# Nanobody mutants against a Hyphomicrobiales helix-turn-helix protein

The nanobody covered a surface made of two helices, a short strand and adjoining loops on a helix-turn-helix protein from Hyphomicrobiales. Leucine, methionine and phenylalanine side chains lay there among charged and polar ones. Structures and outcomes alike were computed rather than measured, with each mutation's effect inferred from the predicted interface.

Target sequence, possibly one domain of the protein: MTGRDFSLLAAQIRAARGLLGWSQDYLAKGCKMHRSTLADLEGGKREPHEATLSVLMNELAAAGIQFTETGVQFRKWPPKTYVPSGVKSKK

Starting nanobody: EVQLVESGGGLVQPGGSLTLSCAASGFTFSNYAMAWYRQAPGKKRELVAFIMLVGYTKYMDSVKGRFTISRDNAKNSVYLQMNSLRAEDTAVYYCAAIDYAERRTSWGQGTLVTVSS

Computed backbone of the complex, before any changes:
Amino acid sequence: MTGRDFSLLAAQIRAARGLLGWSQDYLAKGCKMHRSTLADLEGGKREPHEATLSVLMNELAAAGIQFTETGVQFRKWPPKTYVPSGVKSKK
Amino acid sequence: EVQLVESGGGLVQPGGSLTLSCAASGFTFSNYAMAWYRQAPGKKRELVAFIMLVGYTKYMDSVKGRFTISRDNAKNSVYLQMNSLRAEDTAVYYCAAIDYAERRTSWGQGTLVTVSS
């Protein structure tokens, strides 16, 4: 048996970005990844390396997102304003 | 406070099987990724397998098809089923809980697996 289907996690990541009101560019910049990498990940086209997934999960969790078995929610309403790490950094 | 307790290690012959268990407490299990790492004598600790709440799993190449990671969220437990064991699998195996929000990994004390004739 190969790995599990990534499609649910990909959809949850896209939904989390939607809850935060973030564009793909904004989240990708925040995670210091190329936008095309995030787009492929959200589309379920490519399973991410563990390190890439870890960075993404860290930023979404810091922004207040909680992953559930089939969805995403804010841990606490209202969430605190959070600026992703890569957006804070100079080029 | 996060606590992780591994069990199930031991001596096993090549080709044999073993099931490792990790009981987790002190956090909401559903918000963490859980992983098994291993460290052989004289080598760096390496990721063996990890599993997220949603069931997404990833394995190191050398254990794919032989090892299966699973989690039971109701019991706050994670398991590693190890089949077709080889001498190269001999190591101390550590359970790890990855807290993405706090950017923190918590470790168990480890359980020794020895694969020998």

Numbering runs sequentially along each chain, without an antibody scheme. Each mutant was made from the baseline, the best design at that point, and compared with it.

## CDR1 and the aromatic contacts

The first mutant combined L53Y and Y56F in CDR2. Binder L53 had rested on target T68, while binder Y56 lay against target F6, L9, E47 and L53 and hydrogen-bonded to E47. Predicted engagement of the target waned. No reliable pose emerged, so neither the added bulk nor the missing hydroxyl could be singled out.

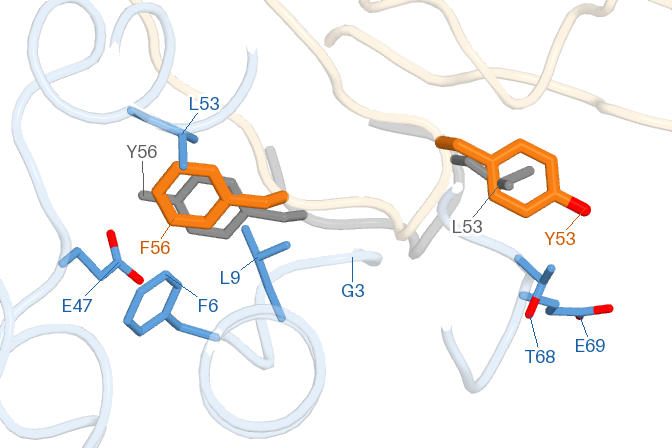
L53Y and Y56F, with old side chains in gray, new ones in orange, and target residues including F6, E47 and T68 in blue. Here and below, any dashes link polar atoms that lie close in one sampled model; the text follows the consensus of the predictions, so the two can differ.

N31F replaced the CDR1 asparagine that leaned on target Q66. Against the baseline, its predicted binding was judged about equivalent, and it was not kept. The ring still met Q66, and the backbone of binder V54 gained a hydrogen bond to target R4. The site seemed to tolerate bulk without rewarding it.

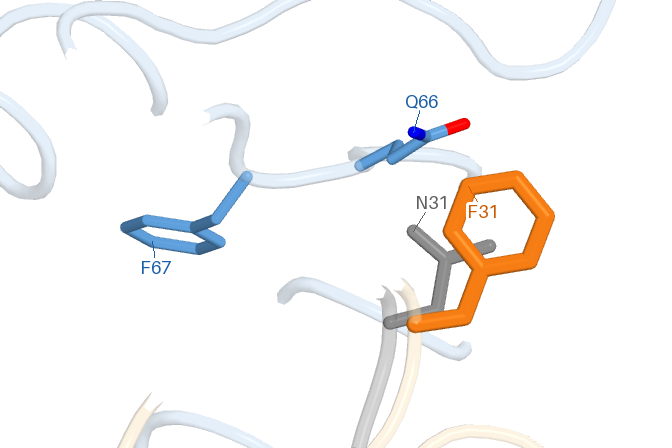
N31F beside target Q66 and F67.

F50L and Y100F altered two binder aromatics, F50 over target E50 and L53, and Y100 along target S54, M57 and N58. With both applied, binding was expected to go down. The complex could not be modelled with confidence, leaving each mutation's share unknown.

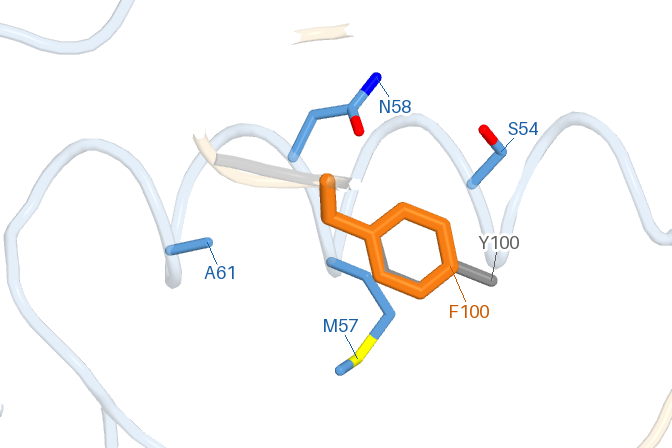
Y100F with target S54, M57, N58 and A61.

N31Y added a ring beside target Q66, while Y100Q removed the one covering target S54, M57 and N58. Modelled engagement weakened. The binder's placement was uncertain, though glutamine may have been a poor substitute for a flat ring on the helix.

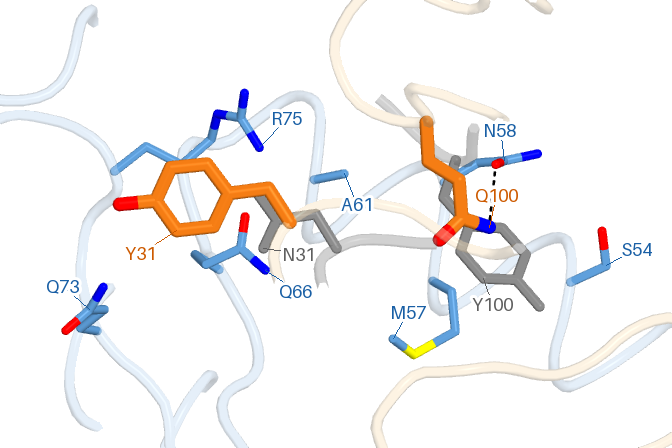
Y100Q and N31Y among target residues including M57, N58 and Q66.

## Around the CDR2 turn

G55W enlarged a glycine that grazed target R4. It came with R103F, which replaced a CDR3 arginine lying on target N58 and salt-bridged to target E59. Computed binding was judged worse than the baseline's. With no trustworthy pose, crowding in the turn and loss of the charge pair remained only possibilities.

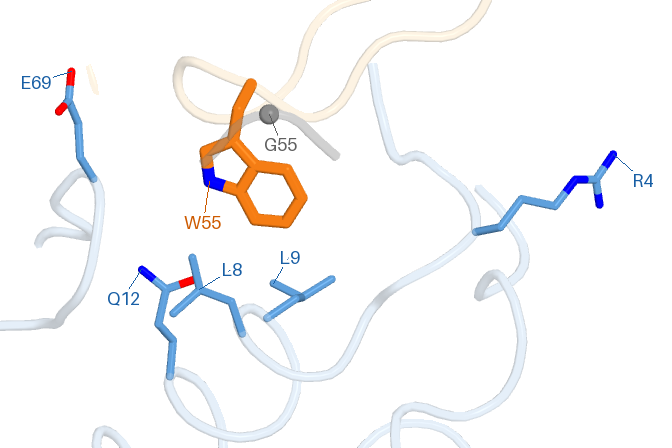
G55W near target R4, L8, L9, Q12 and E69.

L53F and Y100L put a ring in place of the leucine on target T68, and a leucine in place of the ring on target S54, M57 and N58. With this exchange, binding was predicted to fall. No dependable structure explained the result, and the starting design remained the baseline.

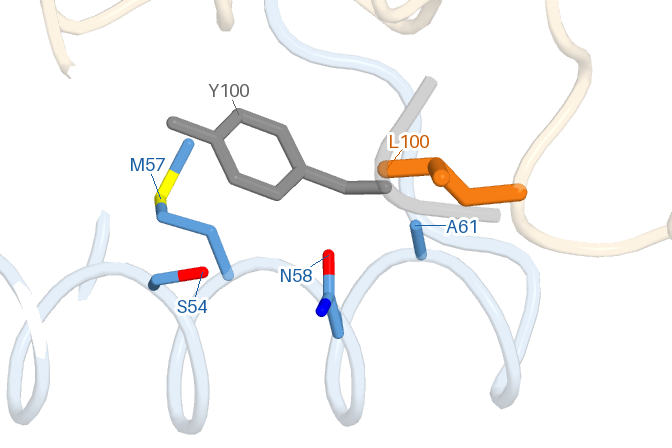
Y100L facing target S54, M57, N58 and A61.

V54G removed a side chain seated on target L9 and Q12, and K58V shortened a lysine that brushed target P48 and E50. Predicted engagement intensified, and both mutations entered the baseline. Binder G54 only skimmed target L8 and E69, while V58 settled on target E50. Binder Y56 reached target P48 but lost its contact and hydrogen bond with E47. Glycine may have eased the turn, or valine may have steadied the strand, but the two were not tested apart.

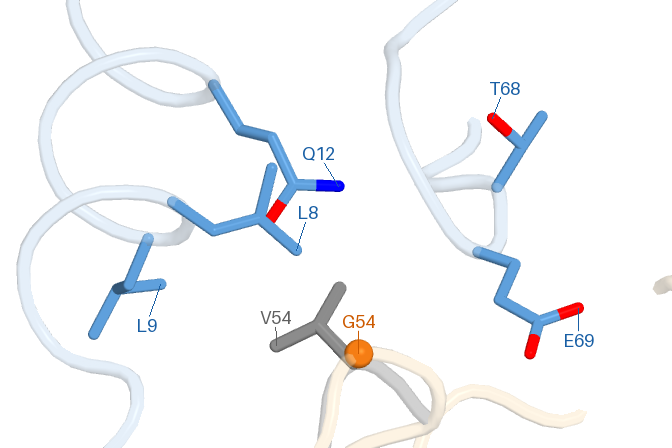
V54G with target L8, L9, Q12, T68 and E69.

L53P changed the binder leucine that now touched target T68 and E69. Its predicted binding was judged far better, and it became the baseline. The proline lay against target F67 and T68. Binder N31 gained contact and a backbone hydrogen bond with target Q66, and binder Y56 recovered its bond to target E47, although binder N73 lost one to target E69. Proline restricts the backbone, so it plausibly held the turn in a shape that fitted the target strand.

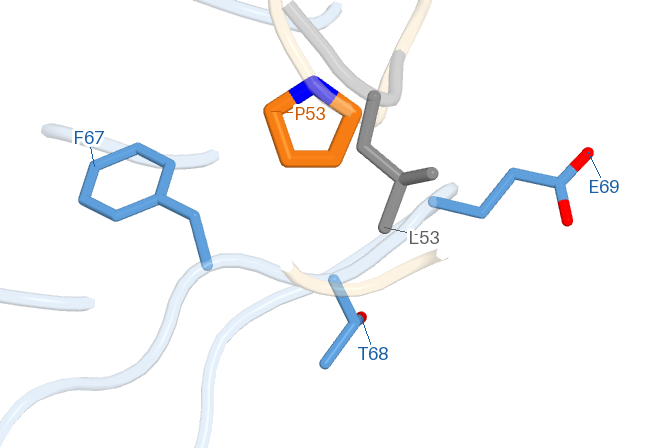
L53P against target F67, T68 and E69.

## CDR3 along the target helix

A101I enlarged an alanine just within reach of target A61 and R75, and R103H replaced the arginine on target N58 and E59. With both applied, binding was expected to drop steeply, and neither was kept. Binder I101 pressed on A61 and R75, but H103 hardly reached N58 and made no salt bridge. The hydrogen bonds from binder N31 to target Q66 and binder Y56 to target E47 also vanished, suggesting a disturbance that spread beyond CDR3.

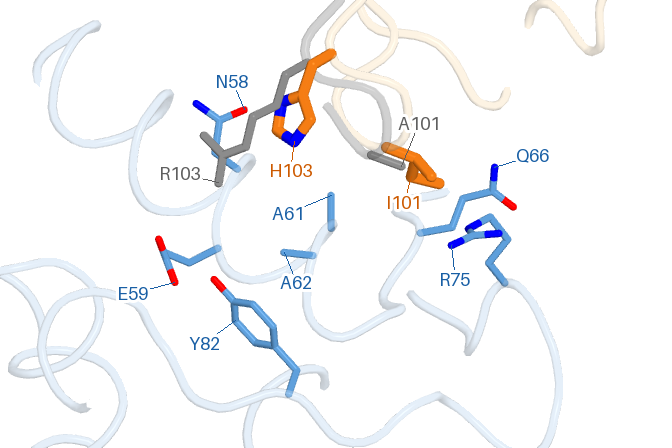
A101I and R103H with target residues including N58, E59, A61 and R75.

Y100M alone replaced the ring lying across target M57 and N58. Computed engagement waned. Methionine kept only the M57 contact. Binder N31 lost its backbone bond to target Q66, and binder L47 and M52 came away from target E50 and L53, respectively. A new salt bridge from binder E102 to target R75 did not compensate. A flexible chain probably covered the helix less well than a ring.

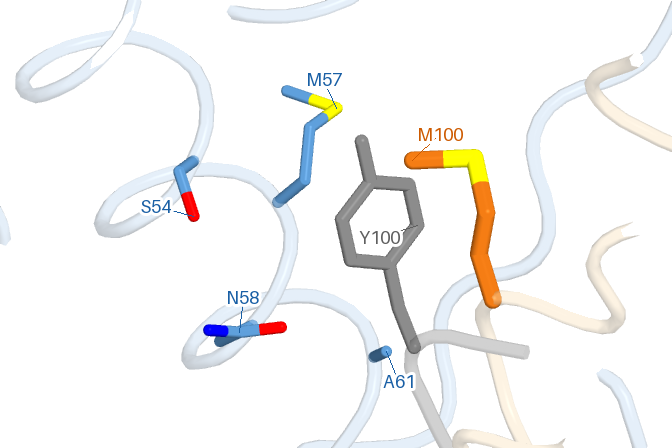
Y100M beside target S54, M57, N58 and A61.

## The flanks of CDR2

F50M and M52L changed two binder residues resting on target L53, with M52 also reaching target M57 and F67. Modelled binding was judged better, and both were carried forward. Binder M50 only brushed target L53, and L52 retained that leucine as its sole partner. These sparser contacts did not explain the gain, though the hydrophobic pair may have fitted together more comfortably.

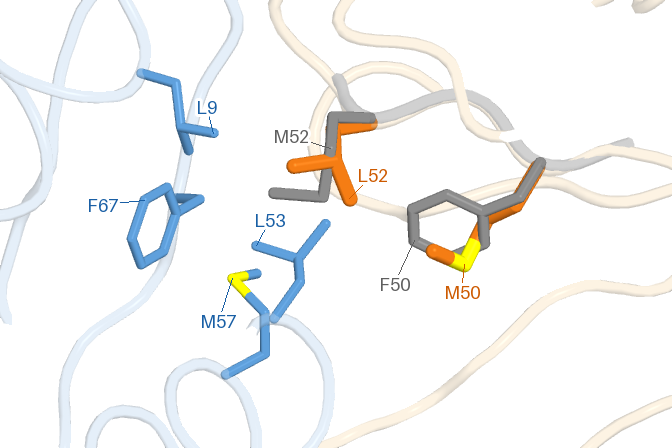
M52L and F50M near target L9, L53, M57 and F67.

T57S trimmed a methyl group from a threonine whose backbone and side chain both hydrogen-bonded to target R4. Binding was predicted to stay roughly flat, so the baseline stood. Serine kept both bonds, suggesting that the methyl mattered little. Binder M50 and V58 closed on target L53, while binder R103 left target N58.

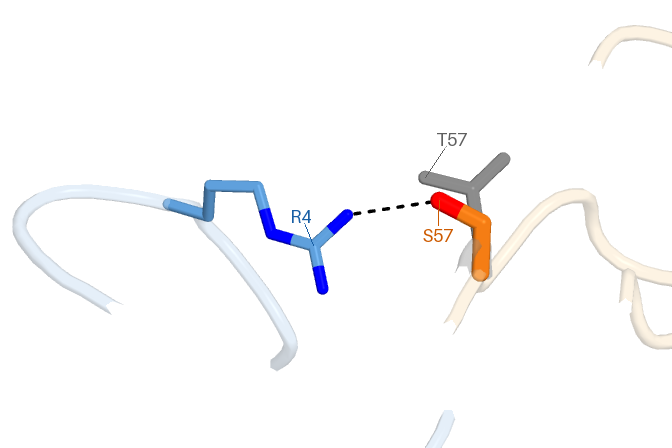
T57S next to target R4.

## CDR3 and the polar contacts

Y100Q and R103Q put glutamines in place of the tyrosine on target M57 and N58 and the arginine on N58. Predicted engagement declined. Neither glutamine held a lasting contact, and the binder shifted, losing the backbone bond from its N31 to target Q66. Binder D99 paired with target R75, and binder M50 and V58 met target L53, but this apparently could not replace the grip on the helix.

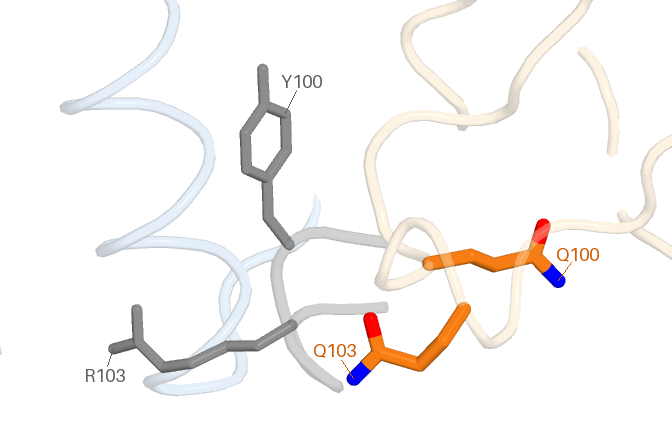
Y100Q and R103Q, with the old binder laid onto the new pose and no target residue close enough to draw.

N31S shortened the asparagine on target Q66, and T57I replaced the threonine bonded to target R4. Computed binding was judged worse than the baseline's. Binder S31 still touched and hydrogen-bonded to Q66, and binder A101 gained target A61. However, binder I57 had no stable partner, and Y56 lost its packing against R4. Since isoleucine has no hydroxyl to offer arginine, the loss around R4 seemed the likelier cause.

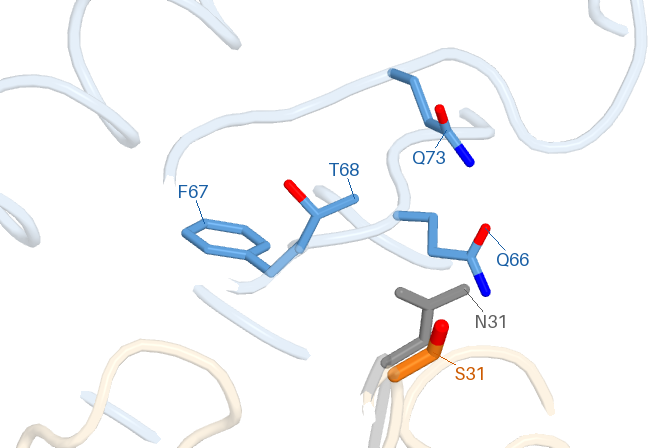
N31S with target Q66, F67, T68 and Q73.

Y100F, this time alone, removed the hydroxyl from the ring on target M57 and N58. Binding was expected to stay about level, and tyrosine was retained. Phenylalanine preserved both contacts, and binder A101 gained one with target A61. The ring therefore appeared to do the work, which cast suspicion on F50L in the earlier pairing, although that baseline differed.

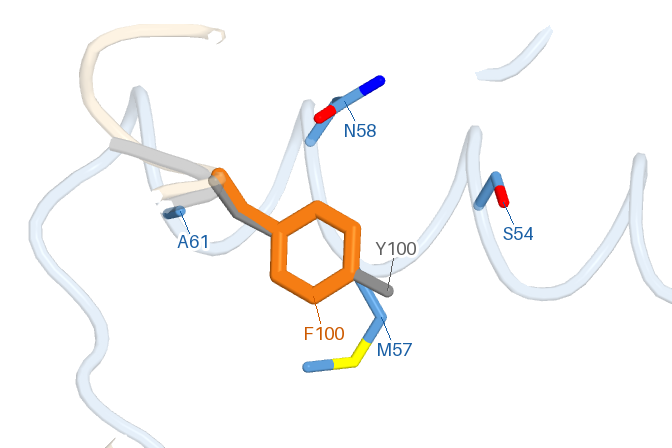
Y100F alongside target S54, M57, N58 and A61.

L52V shortened the leucine on target L53, and A101W enlarged the alanine against target R75. Modelled engagement waned sharply. Binder V52 kept its contact, W101 touched target A61 and R75, and Y100 also reached A61. Yet binder N31 lost its backbone bond to target Q66, binder Y56 its packing on target E47, and binder R103 its contact with target N58. As with isoleucine, bulk at binder position 101 may have pried other contacts loose, though neither substitution was tested alone.

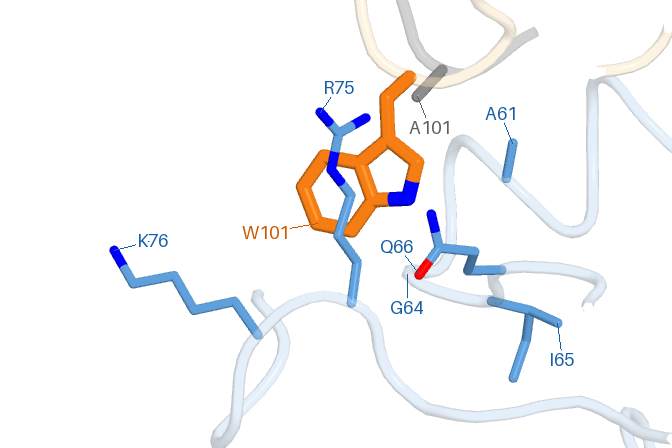
A101W among target residues including A61, Q66 and R75.

## The assembled interface

The best design carried F50M, M52L, L53P, V54G and K58V. It was predicted to bind far better than the start, with a confidently modelled interface.

Final nanobody: EVQLVESGGGLVQPGGSLTLSCAASGFTFSNYAMAWYRQAPGKKRELVAMILPGGYTVYMDSVKGRFTISRDNAKNSVYLQMNSLRAEDTAVYYCAAIDYAERRTSWGQGTLVTVSS

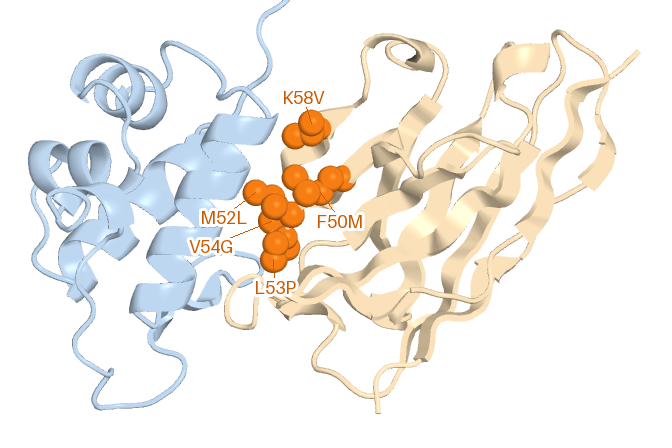
The whole final complex, with the target in pale blue, the binder in pale orange, and side chains that differ from the start as orange spheres.

## What this target wants from a binder

The predictions favored an interface carried mainly by CDR2. The clearest single gain came from proline at binder position 53, against target F67 and T68. Binder G54 and V58 helped as a pair, as did the medium-sized hydrophobics M50 and L52 near target L53. Binder Y56 spread its ring over target F6, L9, P48 and L53 while hydrogen-bonding to R4 and E47. A small hydroxyl side chain, threonine or serine, suited binder position 57 beside target R4.

Outside CDR2, the predictions favored tyrosine or phenylalanine at binder position 100, over target M57 and N58, and a backbone hydrogen bond from binder position 31 to target Q66. They disfavored every non-aromatic replacement tried at position 100. On the weaker evidence of paired mutations, they also argued against enlarging binder A101, replacing binder R103, or removing the hydroxyl at binder position 57.